A nanobody against a bacterial starch synthase

The starting design is a 117-residue nanobody modelled against starch synthase from the Bacteroidota/Chlorobiota group. It sits with its three complementarity-determining regions (CDRs) and part of its framework on the enzyme.

Target sequence: MRVLFVAGEVAPFSETTPTSQVLRTLPEALQEHKEVEPRILMPRYGVVSERRNRLHEVIRLSGAEIEAGSAKDTLKVKVASIPGIRLQVYFMDSVHFFKRKGLHADRRTGADFADNPARALFFARAAFSTVENLGWRPDVVHAAGWISAFVPHVLHMELGENELFAGVRTVFTPDGPDGYVHEVTEAEVQELGLPADMAGQTMRQIGLSTANAAAYATPDAPADGEPDGPQLGDDPEALADIAAELYASLDPALAA

Starting nanobody: EVQLVESGGGLVQPGGSLTLSCAASGFTFSDYMMAWYRQAPGKKRELVAFILPDGIADYMDSVKGRFTISRDNAKNSVYLQMNSLRAEDTAVYYCAADDSGRSKLSWGQGTLVTVSS

Predicted starting complex, target first:
Amino acid sequence: MRVLFVAGEVAPFSETTPTSQVLRTLPEALQEHKEVEPRILMPRYGVVSERRNRLHEVIRLSGAEIEAGSAKDTLKVKVASIPGIRLQVYFMDSVHFFKRKGLHADRRTGADFADNPARALFFARAAFSTVENLGWRPDVVHAAGWISAFVPHVLHMELGENELFAGVRTVFTPDGPDGYVHEVTEAEVQELGLPADMAGQTMRQIGLSTANAAAYATPDAPADGEPDGPQLGDDPEALADIAAELYASLDPALAA
Amino acid sequence: EVQLVESGGGLVQPGGSLTLSCAASGFTFSDYMMAWYRQAPGKKRELVAFILPDGIADYMDSVKGRFTISRDNAKNSVYLQMNSLRAEDTAVYYCAADDSGRSKLSWGQGTLVTVSS
Repeated sequence: MRVLFVAGEVAPFSETTPTSQVLRTLPEALQEHKEVEPRILMPRYGVVSERRNRLHEVIRLSGAEIEAGSAKDTLKVKVASIPGIRLQVYFMDSVHFFKRKGLHADRRTGADFADNPARALFFARAAFSTVENLGWRPDVVHAAGWISAFVPHVLHMELGENELFAGVRTVFTPDGPDGYVHEVTEAEVQELGLPADMAGQTMRQIGLSTANAAAYATPDAPADGEPDGPQLGDDPEALADIAAELYASLDPALAA
Repeated sequence: EVQLVESGGGLVQPGGSLTLSCAASGFTFSDYMMAWYRQAPGKKRELVAFILPDGIADYMDSVKGRFTISRDNAKNSVYLQMNSLRAEDTAVYYCAADDSGRSKLSWGQGTLVTVSS
């Protein structure tokens, strides 16, 4: 089974949320304890040093021009090993969208970036452009965090006619109760070409409502009206068991 | 200043095997990501595999399971073991080197692999 992790944060590169620890632990546990081949993508935020983290550009995967609303940028794809384990992360690098002093907010002013929904849309489109250029079809896409909230939408609605991604299922894991919260506006929906019914929804709500299934990083839990889903804790073997069972339940041949 | 010299190319039958080697000089080899690319006649140069300084590697899906990239940092060398060769693997194979944060590839001159019955 091939699982693509599209993550806002992966420890130790970025670790402000519980999902960052889950995204370090779960892919390795799946590779070691299950018949799962993981791949992991995250943004190259400007605070993620290329030299300290030993990022290398994969030039052949770089160069795609990706739009999000009225803005566009050339994607660069970079790669680094996760310290202490035998896995790497592919970094979606963009000067316009990600090379900033902060994740969702400017570190200097504390203000949220006004274009965070555009950055999330760029990230989702960049992730699938990269995977397509690798020629690697995932069976499951597991998106985690606010910046990954449009990943299920892009896969299901924008790439629905792309045969490489036919039948691919999605899981969403939100940042948790203390994470970044942004309610998408009518203006943002119009500018980004998103479905009108996303207006008034938070990034959390969009990710949960557009994915095939949900999973929650402890201590997060579904609120009233949110889909049920398993808890992802910190024990590697239990994480692998729980996630593998969830991914298997998404197989259309086993959905009965 | 960076020099990459490929060797080990040749004529091989379908289903056969070859090992390509790349000898590197003029840089701190242990700091570089190394890669193999290939270019078939009339086609764009394409990535085959890459290997990070610590030995973690990845592959294009078309060669995964058949090809293995490895490195020997003590000998400043990178290798490509090619098994179960197919006609579509016929290409000039290039060794490439990338320094962290510099975003520039250095290339060898290439070695020809021909898979033909």

Numbering runs sequentially along each chain and follows no antibody scheme. The binder's Met33, Leu52 and Pro53 gather around His56 in a target loop, while CDR2 lies across the strands bearing target Val79, Ser81, Gln88 and Tyr90. CDR3 follows the target from Arg54 to Ile59, and the framework rests against target Arg60. All structures and effects described here are model predictions, untested by experiment.

The first variant, with histidine in place of Asp98 and methionine in place of Ser103, shows reduced predicted binding. In CDR3, Asp98 hydrogen-bonds to target His56 and Ser103 to target Glu57. The histidine bonds to the Glu57 backbone instead, and the methionine only leans on that residue. The loss of the original hydrogen bonds probably explains the decline.

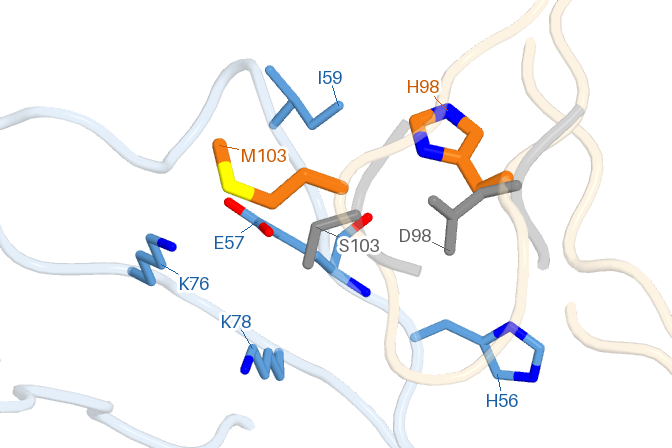
Histidine in place of Asp98 and methionine in place of Ser103 near target His56 and Glu57, with old side chains gray, new ones orange and target residues blue. Dashes in these pictures mark polar contacts in a single prediction; the text counts only contacts that most of the models share.

Serine in place of Asp31, with valine in place of Leu52, is predicted to give a far poorer binder than the start. Asp31 in CDR1 forms a salt bridge with target Arg54, and Leu52 in CDR2 fits against target His56, Val79, Ala80 and Ser81. The variant cannot be placed reliably, so the missing charge and shorter side chain are only possible causes.

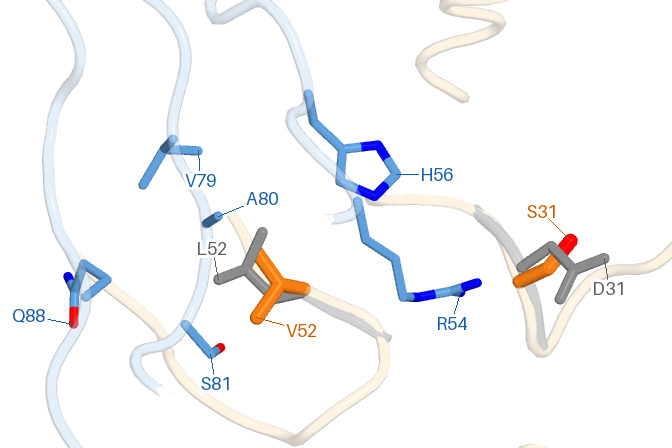
Serine in place of Asp31 and valine in place of Leu52, overlaid on the earlier pose near target Arg54, His56 and Val79.

The computed effect of tyrosine in place of Leu52 and valine in place of Ile56 is a large reduction in binding. The original isoleucine, also in CDR2, lies along target Arg86, Leu87 and Gln88. No dependable complex emerges; tyrosine may crowd the leucine's site, while valine may cover less surface.

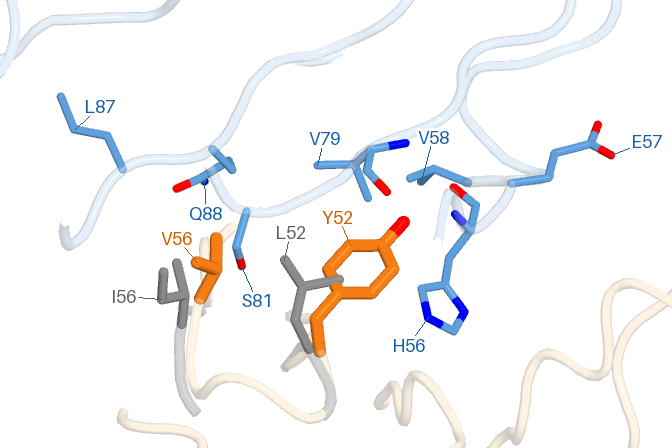
Tyrosine in place of Leu52 and valine in place of Ile56, overlaid on the earlier pose near target His56, Val79 and Gln88.

Proline in place of Phe50, with phenylalanine in place of Leu52, greatly hinders modelled binding. The Phe50 ring normally meets target Val79 and Tyr90. Proline removes it and could distort the backbone, and a ring at position 52 may fit poorly, but the new arrangement is uncertain. The start remains the best design so far.

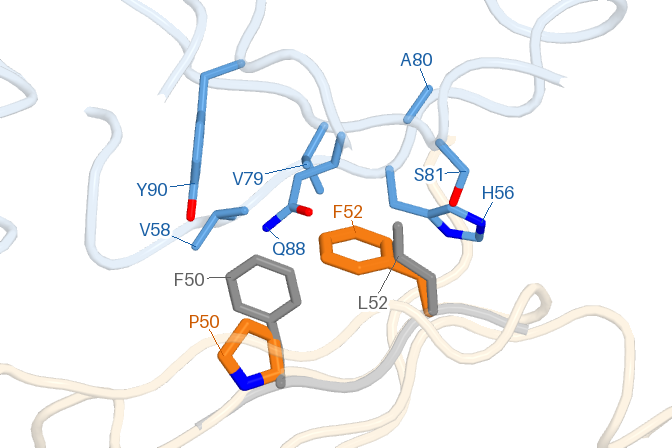
Proline in place of Phe50 and phenylalanine in place of Leu52, overlaid on the earlier pose near target His56, Val79 and Tyr90.

The variant with leucine in place of Met33 and isoleucine in place of Leu105 shows improved predicted binding, and both substitutions are carried forward. Each position keeps its target partner, His56 and Ile59 respectively. Elsewhere, binder Asp98 gains packing and a hydrogen bond to the backbone at target Ile59, and binder Ser100 bonds to the backbone of target Glu57, while some packing on target Val79, Ser81 and Gly135 is lost. The reshaped hydrophobic side chains may seat CDR3 better, though neither can be credited alone.

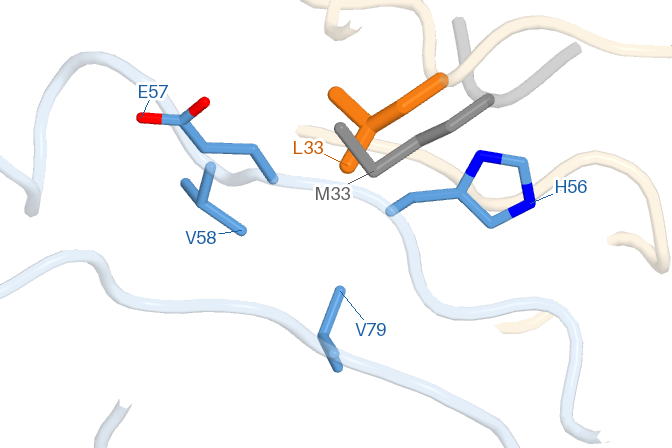
Leucine in place of Met33, beside target His56, Glu57, Val58 and Val79.

Aspartate in place of Leu33, with asparagine in place of Asp99, is expected to make a much poorer binder than the best design so far. Asp99 in CDR3 only grazes target Ile59, whereas Leu33 presses on target His56. Burying a charge there is a plausible cost, although the model finds no convincing fit to inspect.

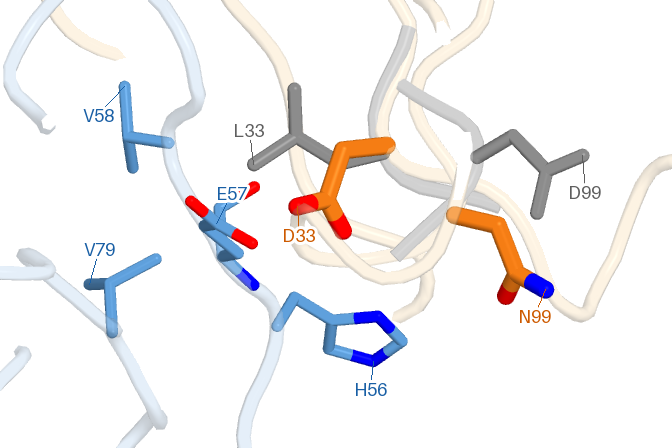
Aspartate in place of Leu33 and asparagine in place of Asp99, overlaid on the earlier pose near target His56 and Val58.

The predicted effect of tyrosine in place of both Phe50 and Asp99 is a reduction in binding. Phe50 here touches target Val58 and Tyr90. Tyr50 adds hydrogen bonds to target Gln88 and Tyr90, and Tyr99 finds no lasting partner. Meanwhile binder Asp58 loses its bond to target Gln88, and binder Ser100 its bond to target Glu57, so the new bonds may merely come at the expense of old ones.

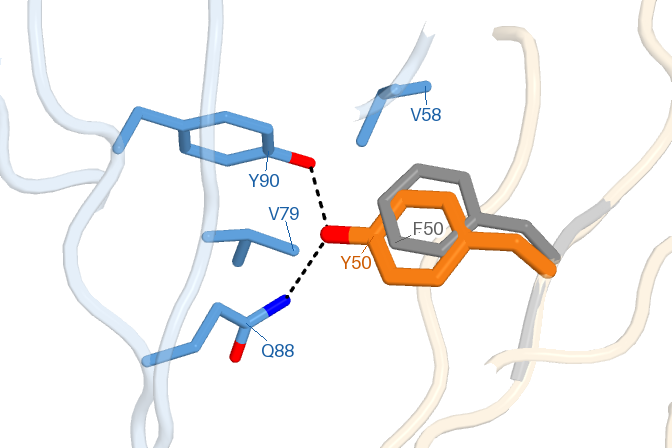
Tyrosine in place of Phe50, among target Val58, Val79, Gln88 and Tyr90.

Lysine in place of Gly101, with glutamate in place of Lys104, helps computed binding, and both CDR3 substitutions are kept. Before and after, position 101 has no persistent target contact and position 104 only brushes target Ile59. The contacts do not explain this gain.

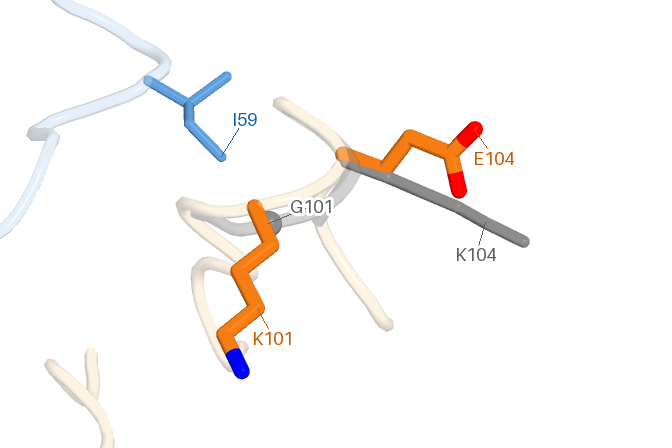
Lysine in place of Gly101 and glutamate in place of Lys104, with target Ile59.

The variant with serine in place of Ile56 and tryptophan in place of Asp58 shows improved predicted binding and becomes the best design so far. Position 56 trades packing on target Arg86 and Gln88 for hydrogen bonds to target Ser81 and Gln88. Position 58 gives up a salt bridge to target Arg39 and bonds to target Gln88 and Tyr90, and its new ring takes over target Leu134 from binder Met60. Binder Leu47 also regains contact with target Arg60. Exposed polar contacts compete with water, so the new packing and the serine's bonds may together outweigh the losses.

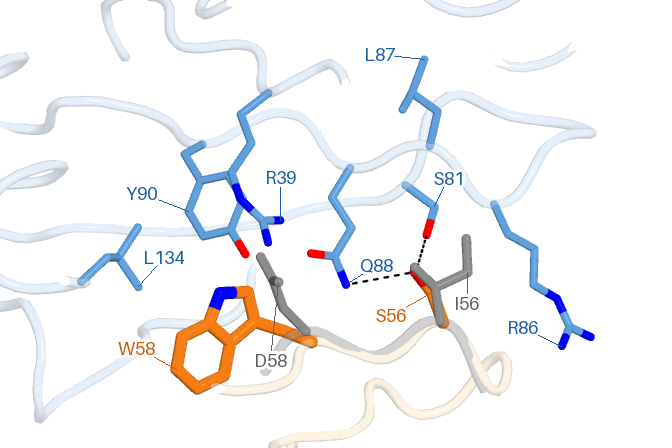
Serine in place of Ile56 and tryptophan in place of Asp58, near target Arg39, Ser81, Gln88 and Leu134.

Tyrosine in place of Phe50, with valine in place of Ile105, is predicted to give a poorer binder. The tyrosine again bonds to target Gln88 and Tyr90, but loses the packing on target Val79 and Tyr90. The smaller valine still reaches target Ile59. Both variants bearing Tyr50 fall behind, suggesting that the hydroxyl is unhelpful, though neither isolates it.

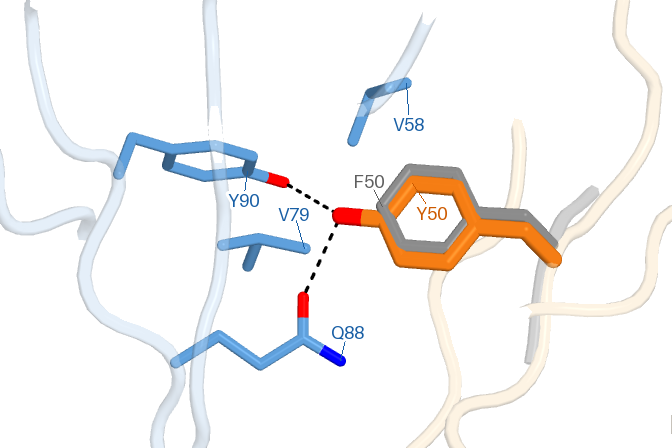
Tyrosine in place of Phe50, beside target Val58, Val79, Gln88 and Tyr90.

The modelled effect of glycine in place of Ser100 and tyrosine in place of Ser103 is a steep reduction in binding. Ser100 bonds to the backbone of target Glu57, and Ser103 to target Glu57 and Lys76. Glycine has no hydroxyl and may loosen CDR3, while tyrosine may hold its hydroxyl too far out. The variant's own contacts cannot be assigned with confidence.

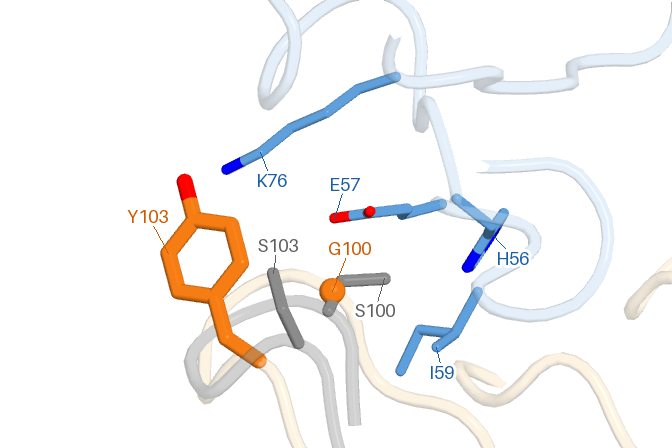
Glycine in place of Ser100 and tyrosine in place of Ser103, near target Glu57 and Lys76.

Phenylalanine in place of Leu52, with glutamate in place of Asp54, severely hinders predicted binding. Leu52 nestles against target His56, Val79 and Ala80, and Asp54 hydrogen-bonds to target Ser81. Both substitutions keep the general chemistry but add size, which suggests a tight space, although no trustworthy placement shows this.

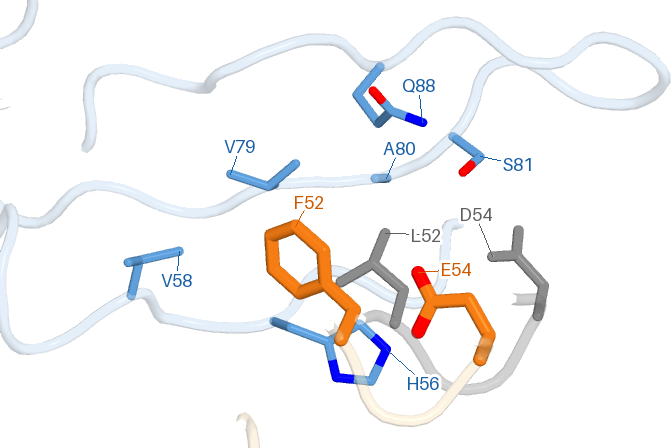
Phenylalanine in place of Leu52 and glutamate in place of Asp54, overlaid on the earlier pose near target His56, Val79 and Ser81.

The variant with glycine in place of Asp54 and asparagine in place of Gly55 shows sharply reduced computed binding, with no well-defined position on the target. The side chain that bonds to target Ser81 is gone. Gly55 scarcely meets target Arg86, but its flexibility may help CDR2 turn.

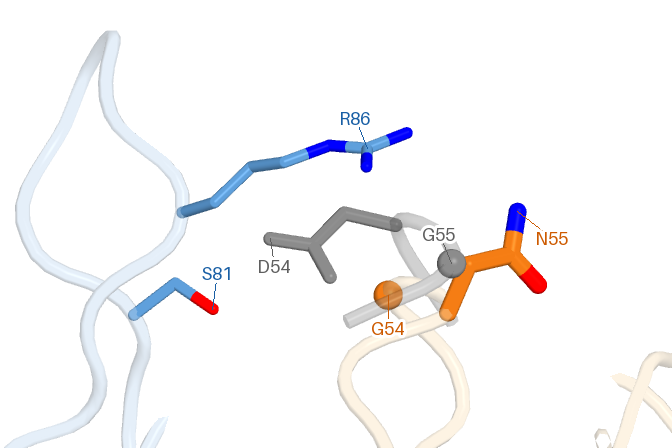
Glycine in place of Asp54 and asparagine in place of Gly55, overlaid on the earlier pose near target Ser81 and Arg86.

Asparagine in place of Leu33, with aspartate in place of Pro53, is expected to give a far poorer binder. Both original residues lay nonpolar surface against target His56. Polar replacements probably serve less well there, and losing proline may relax CDR2, but how this variant would sit is unresolved.

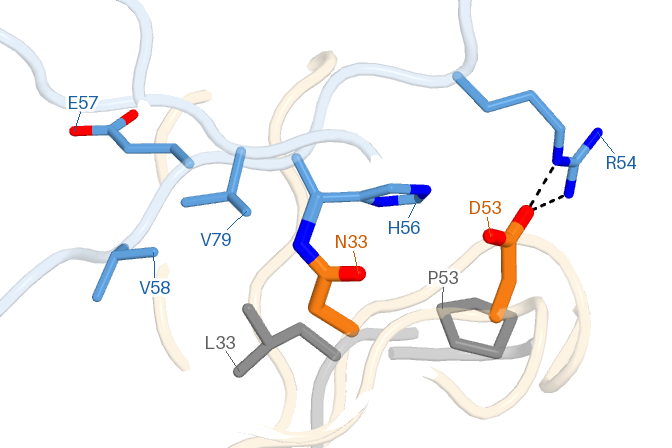
Asparagine in place of Leu33 and aspartate in place of Pro53, overlaid on the earlier pose around target His56.

The best design overall carries Leu33, Ser56, Trp58, Lys101, Glu104 and Ile105. It is predicted to bind far better than the start, and its interface is modelled with confidence.

Final nanobody: EVQLVESGGGLVQPGGSLTLSCAASGFTFSDYLMAWYRQAPGKKRELVAFILPDGSAWYMDSVKGRFTISRDNAKNSVYLQMNSLRAEDTAVYYCAADDSKRSEISWGQGTLVTVSS

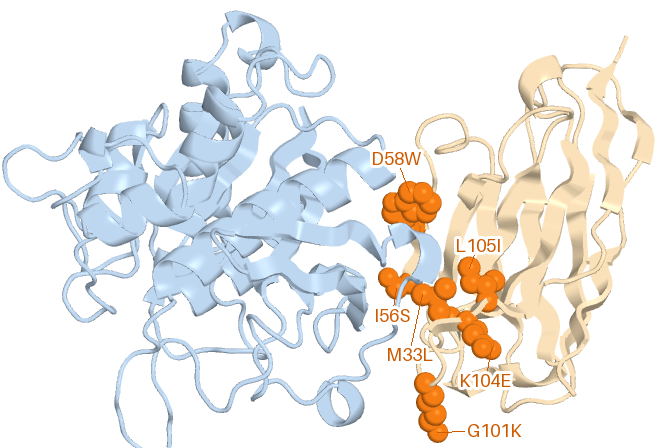
The whole final complex, with the target pale blue, the binder pale orange and side chains that differ from the start as orange spheres.

The predictions favor a binder that surrounds target His56 with compact nonpolar side chains, here Leu33, Leu52 and Pro53. Further packing comes from Phe50 on target Val58, Val79 and Tyr90, Trp58 on target Leu134, and Ile105 on target Ile59. Short polar side chains supply the hydrogen bonds: Asp54 and Ser56 to the target's Ser81 and Gln88 patch, and Asp98, Ser100 and Ser103 around target Glu57, Ile59 and Lys76. In the framework, Tyr37 and Leu47 rest on target Arg60, while Asp61 and Lys64 pair with target Arg2 and Glu37, though no variant alters these positions.

Because the substitutions come in pairs, advice on any single position is an inference. With that limit, the predictions disfavor valine or aromatic rings at binder position 52, polar residues at 33 and 53, tyrosine or proline at 50, changes to Asp54 and Gly55, and bulky replacements for the small hydrogen-bonding residues of CDR3.